Interviewer: The target is a bacterial S-adenosylmethionine decarboxylase proenzyme: MAEDVQHKHLIVRAEVSEPPKDKLDTKIWMMELIENIGMKLLKGPYAEYVTKEGNKGVTCVAIIETSHLAMHVWDEVDPALLQLDVYTCGPLDPQLVFSAMQVWKPVKIEWKFLDREYNLKQLDANPFPSPGGP

The starting design is a nanobody: EVQLQESGGGLVQAGGSLRLSCAASGRTSSLLGMGWFRQAPGKEREFVAEIKWIIGSTYYADSVKGRFTISRDNAKNTVYLQMNSLKPEDTAVYYCAARDVETREYDYWGQGTQVTVSS

Co-folded model of the target and the binder:
């Protein structure tokens, strides 16, 4: 199509030992990630710290041309739970996302990488969920 | 306001090294990243290197890749430019600059420090 539009989606579940908590730091991190993955920020990022017991943590979202990023952190457990969606209308290298996450000291990263143009095709994934699960 | 103060410039022979420093002060929590630019006599100011504030990733102009390294010390709000294998073509006034988080542009500039590479 015009401009080689793609539909790549990286879905990440991580456990991090030094989670983001500051709204401004989180917004800056997301702006830097958007630049590193080669996307254009259109609106935001918008960040809030949720203070409700059982659901505390920072949430940050951004509109990019023509997709989005969203991140949600639950910091009442250690390591903290971090959920990250990176949906792009162009090529996406998941390693750039994982590298950006290193500042938060992840101890576990699970992910699925999808091509959403047709059939929600899985291109790659971390096939090793925690064996000690729940 | 953000103030930027460069140091470390000087005269060096070709093949030598210099390390530039830039200390940021003031409202530094509003910065998106910091970088170095240079301007040789009679030329336009050109980009040299940038480091992202939170992620710490770096980007370099092609003319300096492999020879220059940008780094930061978060505790001191300071960035450095290690310049190795210097060439006469690297002679310029080197400016530290910082990006504002709201505009995403290089809005803050230091006064510059002279680097002269002699053959």
């Amino acid at each position: 199509m015009a401009e080689d539009v793609q539909h790549k989606h990286l879905i990440v579940r991580a456990e991090v030992s030094e989670p983001p908590k500051d709204k401004l730091d989180t917004k800056i991190w997301m702006m830097e990630l958007i630049e590193n993955i080669g996307m254009k920020l259109l609106k935001g990022p918008y960040a809030e710290y949720v203070t409700k017991e059982g659901n505390k943590g920072v949430t940050c979202v951004a509109i990019i041309e023509t997709s989005h990023l969203a991140m949600h952190v639950w910091d009442e457990v250690d390591p903290a739970l971090l959920q990250l969606d990176v949906y792009t209308c162009g090529p996406l290298d998941p390693q750039l996302v994982f590298s950006a996450m290193q500042v938060w000291k992840p101890v576990k990263i699970e992910w699925k990488f999808l091509d959403r143009e047709y059939n929600l095709k899985q291109l790659d994934a971390n096939p090793f969920p925690s064996p000690g699960g729940p | 306001e953000v103030q930027l103060q460069e140091s470390g410039g000087g005269l060096v022979q070709a093949g030598g090294s210099l390390r530039l420093s830039c200390a940021a002060s003031g409202r530094t929590s509003s910065l998106l990243g910091m970088g170095w630019f240079r301007q040789a006599p009679g030329k336009e100011r050109e980009f040299v290197a940038e480091i992202k504030w939170i992620i710490g990733s770096t980007y370099y102009a092609d003319s300096v890749k492999g020879r220059f390294t940008i780094s930061r010390d978060n505790a001191k709000n300071t960035v450095y430019l290690q310049m190795n294998s210097l060439k006469p073509e690297d002679t310029a006034v080197y400016y530290c600059a910082a990006r504002d988080v709201e505009t995403r542009e290089y809005d803050y500039w230091g006064q510059g420090t002279q680097v002269t590479v002699s053959s």

How does it sit?

Designer: Against a mostly helical patch. With sequential numbering in place of an antibody scheme, CDR2 residues I54 and I55 cover the target's D25, I28, W29, L33 and A100, while the loop's backbone hydrogen-bonds to target E32. Binder K52 and R99 form salt bridges with target E35, which also lies near binder E50, and binder L32, V101 and R104 gather around target M31. All structures and changes in binding discussed here come from computation, not from measurement.

Interviewer: Each mutant is compared with the reference, the best design so far. What does S29D do in CDR1?

Designer: It scores level with the reference and is not kept. Serine and aspartate both merely graze target L24 and I28, so this position seems to contribute little.

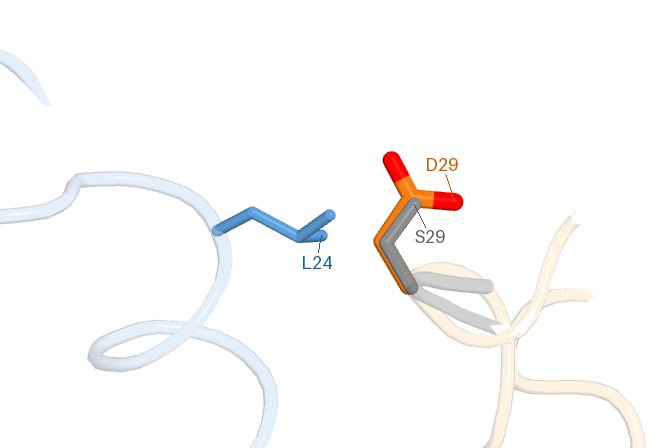
Binder substitution S29D near target L24, with the old side chain in gray, the new one in orange and the target in blue. Dashes in these pictures mark polar contacts in a single prediction; the text goes by what most predictions agree on, which may be fewer bonds.

Interviewer: And I54E, in CDR2?

Designer: That is predicted to be severely damaging. Glutamate still lies against target D25, I28 and W29, but it brings a negative charge close to D25. Repulsion, together with the cost of placing a charge against hydrophobic side chains, probably explains the drop.

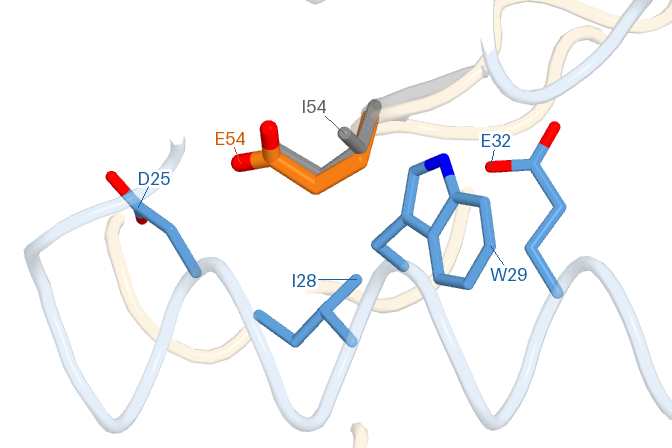
I54E among target D25, I28, W29 and E32.

Interviewer: What about L32W/I55A?

Designer: It scores far below the reference. Originally, L32 rests on target M31 and I55 on target W29, E32, L33 and A100. The mutant cannot be placed reliably on the target, so there are no new contacts to interpret, and either substitution could be responsible.

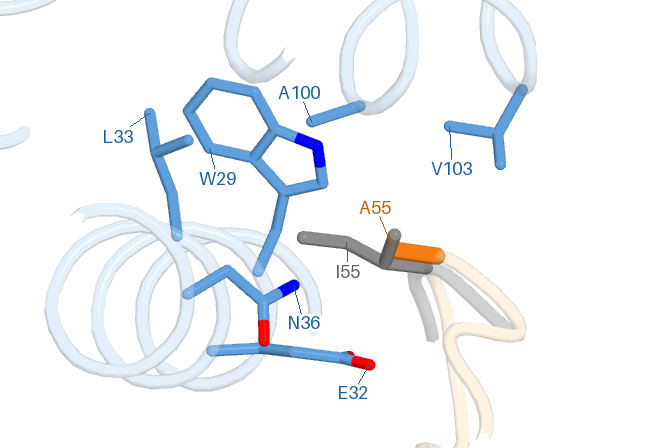
The I55A substitution, with target W29, E32, L33 and A100.

Interviewer: How does R99S fare in CDR3?

Designer: It is predicted to bind worse. Serine gives up the salt bridge to target E35 and finds no lasting contact of its own. Other contacts shift, including a new salt bridge from binder E102 to target K27, but apparently they do not cover the loss.

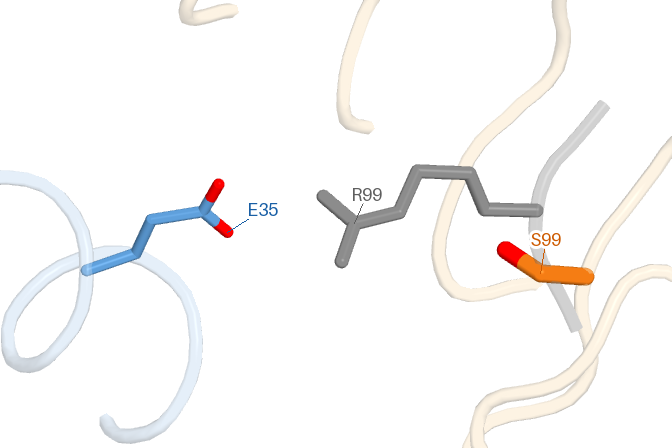
R99S beside target E35.

Interviewer: What happens with I55V/V101M?

Designer: The pair is predicted to be tolerated, with no real gain, so the reference stands. Valine keeps target E32 and A100 but no longer reaches W29 or L33. Methionine stays on target I28 and trades M31 for K27. This mutant alone cannot separate their effects.

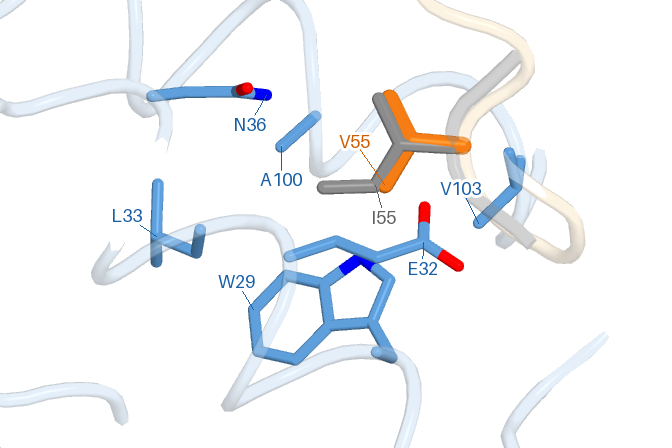
The I55V substitution, with target W29, E32, L33 and A100.

Interviewer: And a ring at that CDR2 position, I55F?

Designer: It is far inferior by the score. Where isoleucine fits among target W29, L33 and A100, phenylalanine yields no trustworthy arrangement of the complex. The ring may be too bulky, though there are no contacts to confirm that.

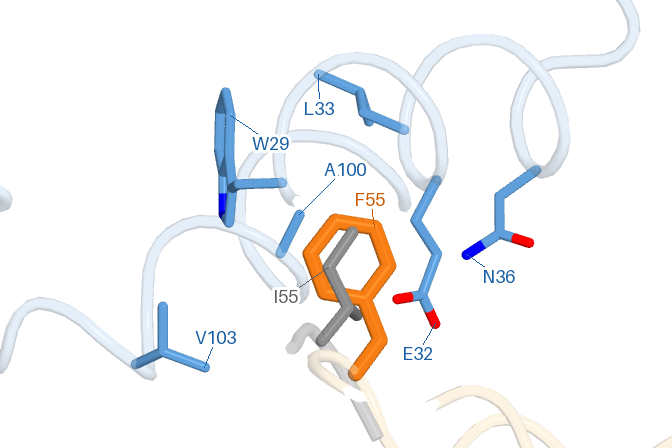
I55F with target W29, L33, A100 and V103.

Interviewer: What does K52G/I54Y give?

Designer: About the same score as the reference, and neither substitution is carried forward. Glycine loses the salt bridge to target E35 and only brushes E32. Tyrosine keeps target D25 and W29, leaves I28 and reaches V103. Meanwhile, the backbones of binder G56 and S57 gain hydrogen bonds to target E32, so gains and losses may be cancelling.

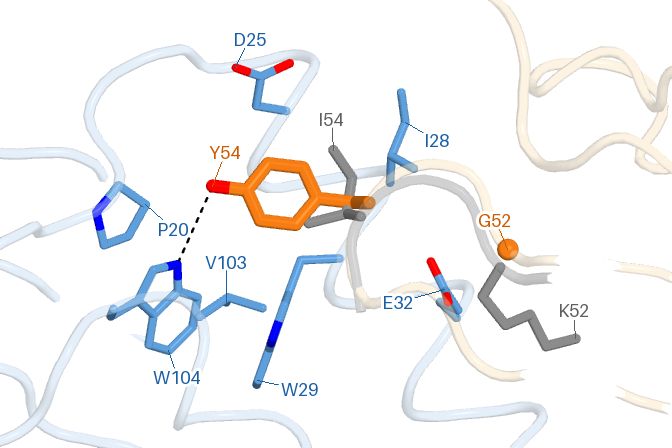
K52G/I54Y with target D25, I28, W29, E32 and V103.

Interviewer: How about S29G/R99H?

Designer: It is predicted to diminish binding. Position 29 stays at the fringe, while histidine fails to replace arginine's salt bridge to target E35. Binder R104 also loses target L41. I suspect R99H, since histidine is shorter and mostly uncharged and R99S also scores lower, but the pair does not isolate it.

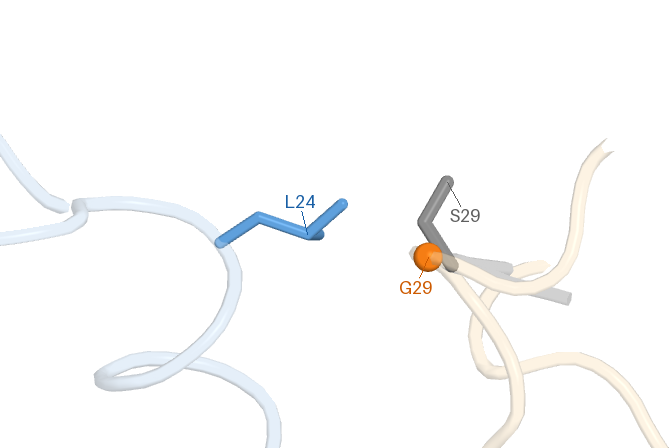
The S29G substitution near target L24.

Interviewer: What does I55V do by itself?

Designer: It scores below the reference. One carbon shorter, valine again holds target E32 and A100 while losing W29 and L33, which suggests that isoleucine's reach matters. It also hints that V101M offsets this cost in the earlier pair.

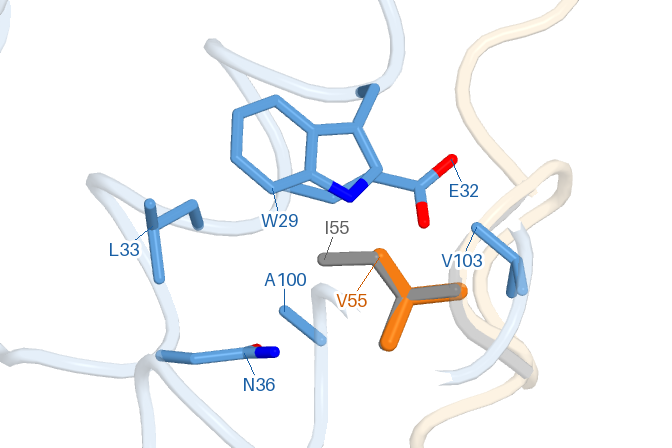
I55V among target W29, E32, L33 and A100.

Interviewer: And K52N?

Designer: This mutant is predicted to bind better and becomes the reference. Asparagine stays against target E32 and exchanges the salt bridge with E35 for a hydrogen bond to N36. A compact polar group appears to suit this spot, and target E35 still has binder R99 as a partner.

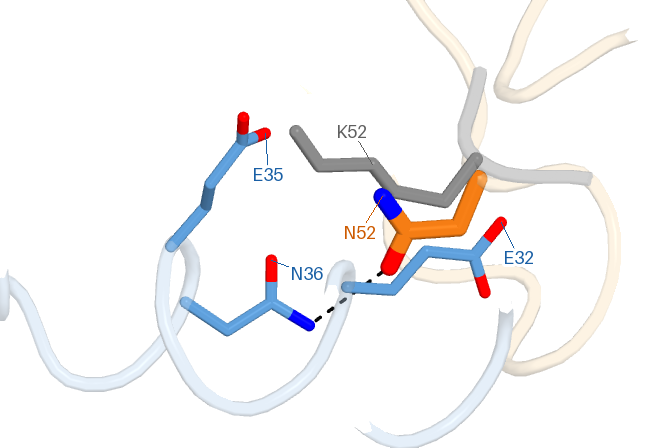
K52N with target E32, E35 and N36.

Interviewer: With N52 in place, what does W53H do?

Designer: It is predicted to boost binding, so the reference is now K52N/W53H. Both residues hydrogen-bond to target E32 through the backbone, and neighbouring I54 gains contact with target V103. The smaller ring may let the loop settle differently, but the contacts of position 53 itself do not explain the gain.

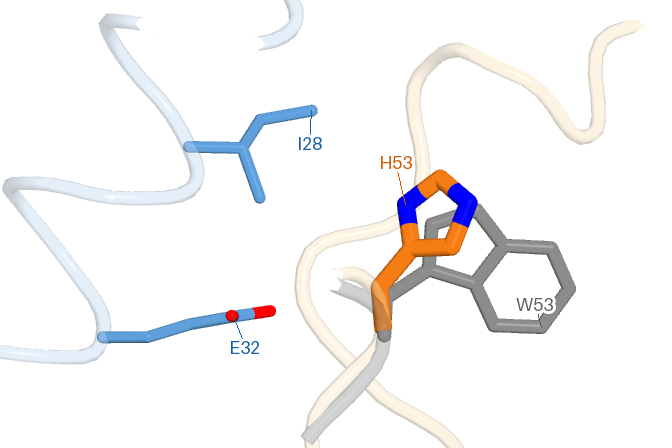
W53H beside target I28 and E32.

Interviewer: What about N52V?

Designer: It scores far below the reference. Valine still touches target E32 but cannot hydrogen-bond to N36. The loop's contacts rearrange too: binder G56 and S57 gain backbone bonds to target E32, H53 loses its own, and I54 and I55 lose target V103 and L33, respectively. The branched, nonpolar side chain may cost both a polar contact and the loop's fit.

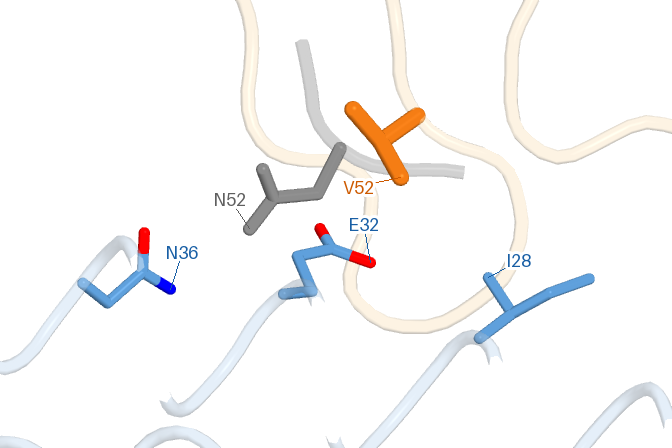
N52V with target I28, E32 and N36.

Interviewer: How does L31F/I54L compare?

Designer: It is superior by the score, and both substitutions join the reference. Phenylalanine, like the leucine before it, only skims target I28. L54 keeps target D25, I28 and W29 but gives up V103. Elsewhere, binder E102 gains a salt bridge to target K27, and V101 leaves target M31. That bridge may help, but neither substitution can be credited alone.

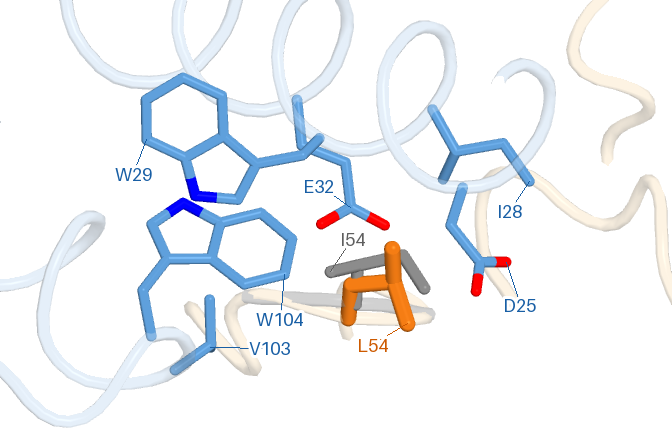
The I54L substitution, with target D25, I28, W29 and V103.

Interviewer: And L54Y from there?

Designer: It is predicted to bind worse, so leucine stays. Tyrosine keeps the same neighbours and even adds a hydrogen bond to target D25, so the contacts offer no clear cause. Its earlier neutral result comes with K52G and against a different reference, and neither mutant shows an advantage for the ring.

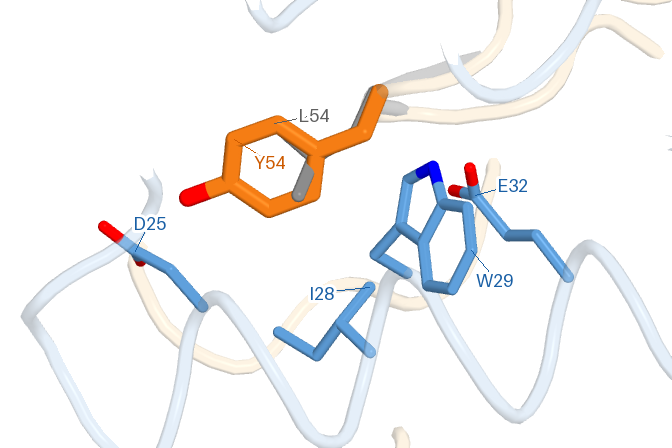
L54Y among target D25, I28, W29 and E32.

Interviewer: What does R99S do in this background?

Designer: It is predicted to diminish binding sharply. The salt bridge to target E35 disappears again, and new contacts from binder L32 to target I28 and from Y59 to target E35 do not rescue it. The penalty may be larger now because K52 is no longer there to balance E35, which sits near the binder's negative E50.

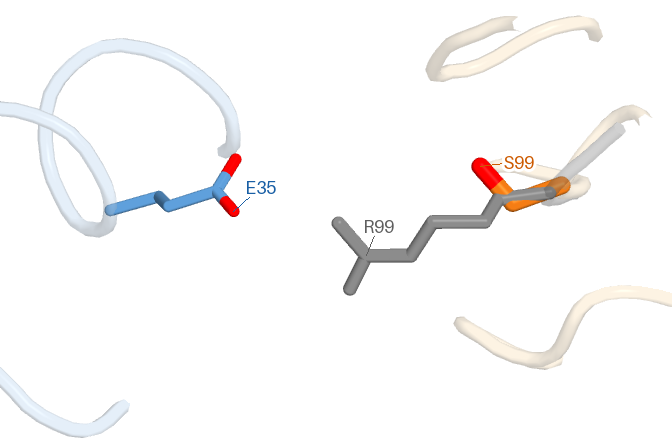
R99S and target E35.

Interviewer: What about N52R?

Designer: That mutant is far inferior by the score. Arginine forms a salt bridge with target E35, but the hydrogen bond to N36 goes, and binder R99 loses its own bridge. The arginines seem to compete. Lysine at 52 shares E35 with R99 in the starting design, so positive charge alone is unlikely to be the cause.

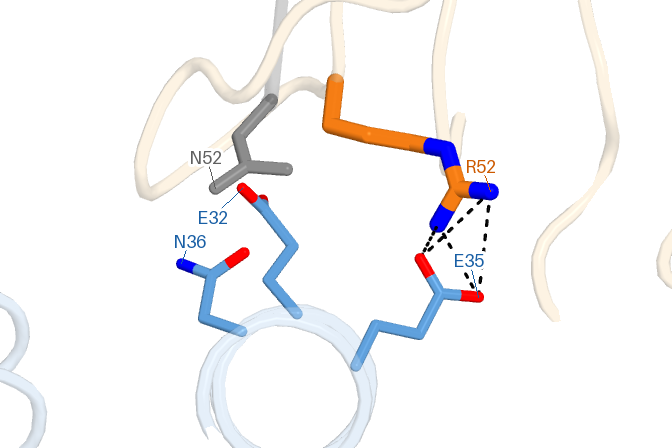
N52R with target E32, E35 and N36.

Interviewer: And R104G, in CDR3?

Designer: It is predicted to be damaging. Arginine lies against target M31 and L41, whereas glycine makes no consistent contact. Both partners are nonpolar, so arginine probably contributes through its length and surface, although glycine could also loosen the loop.

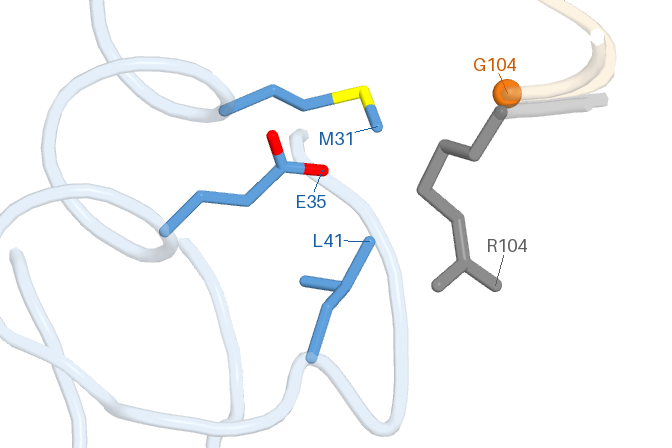
R104G with target M31, E35 and L41.

Interviewer: Which design comes out best overall?

Designer: L31F/K52N/W53H/I54L, which scores far above the start and has a confidently predicted interface. Its sequence is: EVQLQESGGGLVQAGGSLRLSCAASGRTSSFLGMGWFRQAPGKEREFVAEINHLIGSTYYADSVKGRFTISRDNAKNTVYLQMNSLKPEDTAVYYCAARDVETREYDYWGQGTQVTVSS

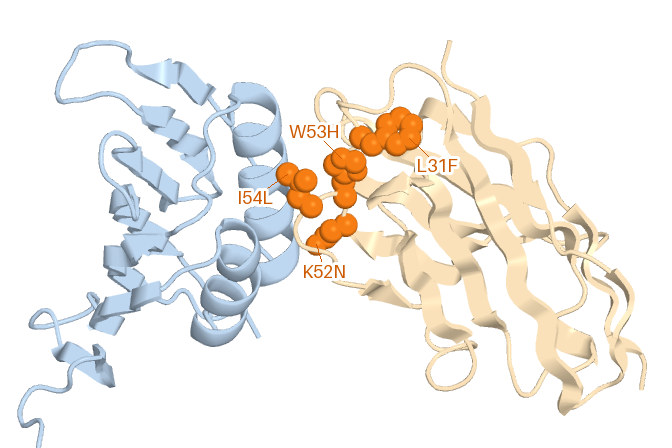
The whole final complex, with the target in pale blue, the binder in pale orange and the side chains that differ from the start as orange spheres.

Interviewer: So what does this target want from a binder?

Designer: The predictions favor a CDR2 whose backbone hydrogen-bonds to target E32 while aliphatic side chains cover the adjacent hydrophobic patch. That means leucine or isoleucine at binder position 54, against target I28 and W29, and isoleucine at 55, reaching target W29, L33 and A100. They prefer histidine to tryptophan at 53, and asparagine at 52, which joins binder S57 and Y59 in hydrogen-bonding to target N36. In CDR3, they favor R99 paired with target E35 and R104 lying across target M31 and L41, with possible support from E102 at target K27.

They disfavor a negative charge at 54, and tyrosine in place of leucine there. They also argue against a shorter or aromatic side chain at 55, valine or arginine at 52, and giving up either R99 or R104. An added hydrogen bond or salt bridge is no guarantee of a predicted gain, especially when it displaces one already there.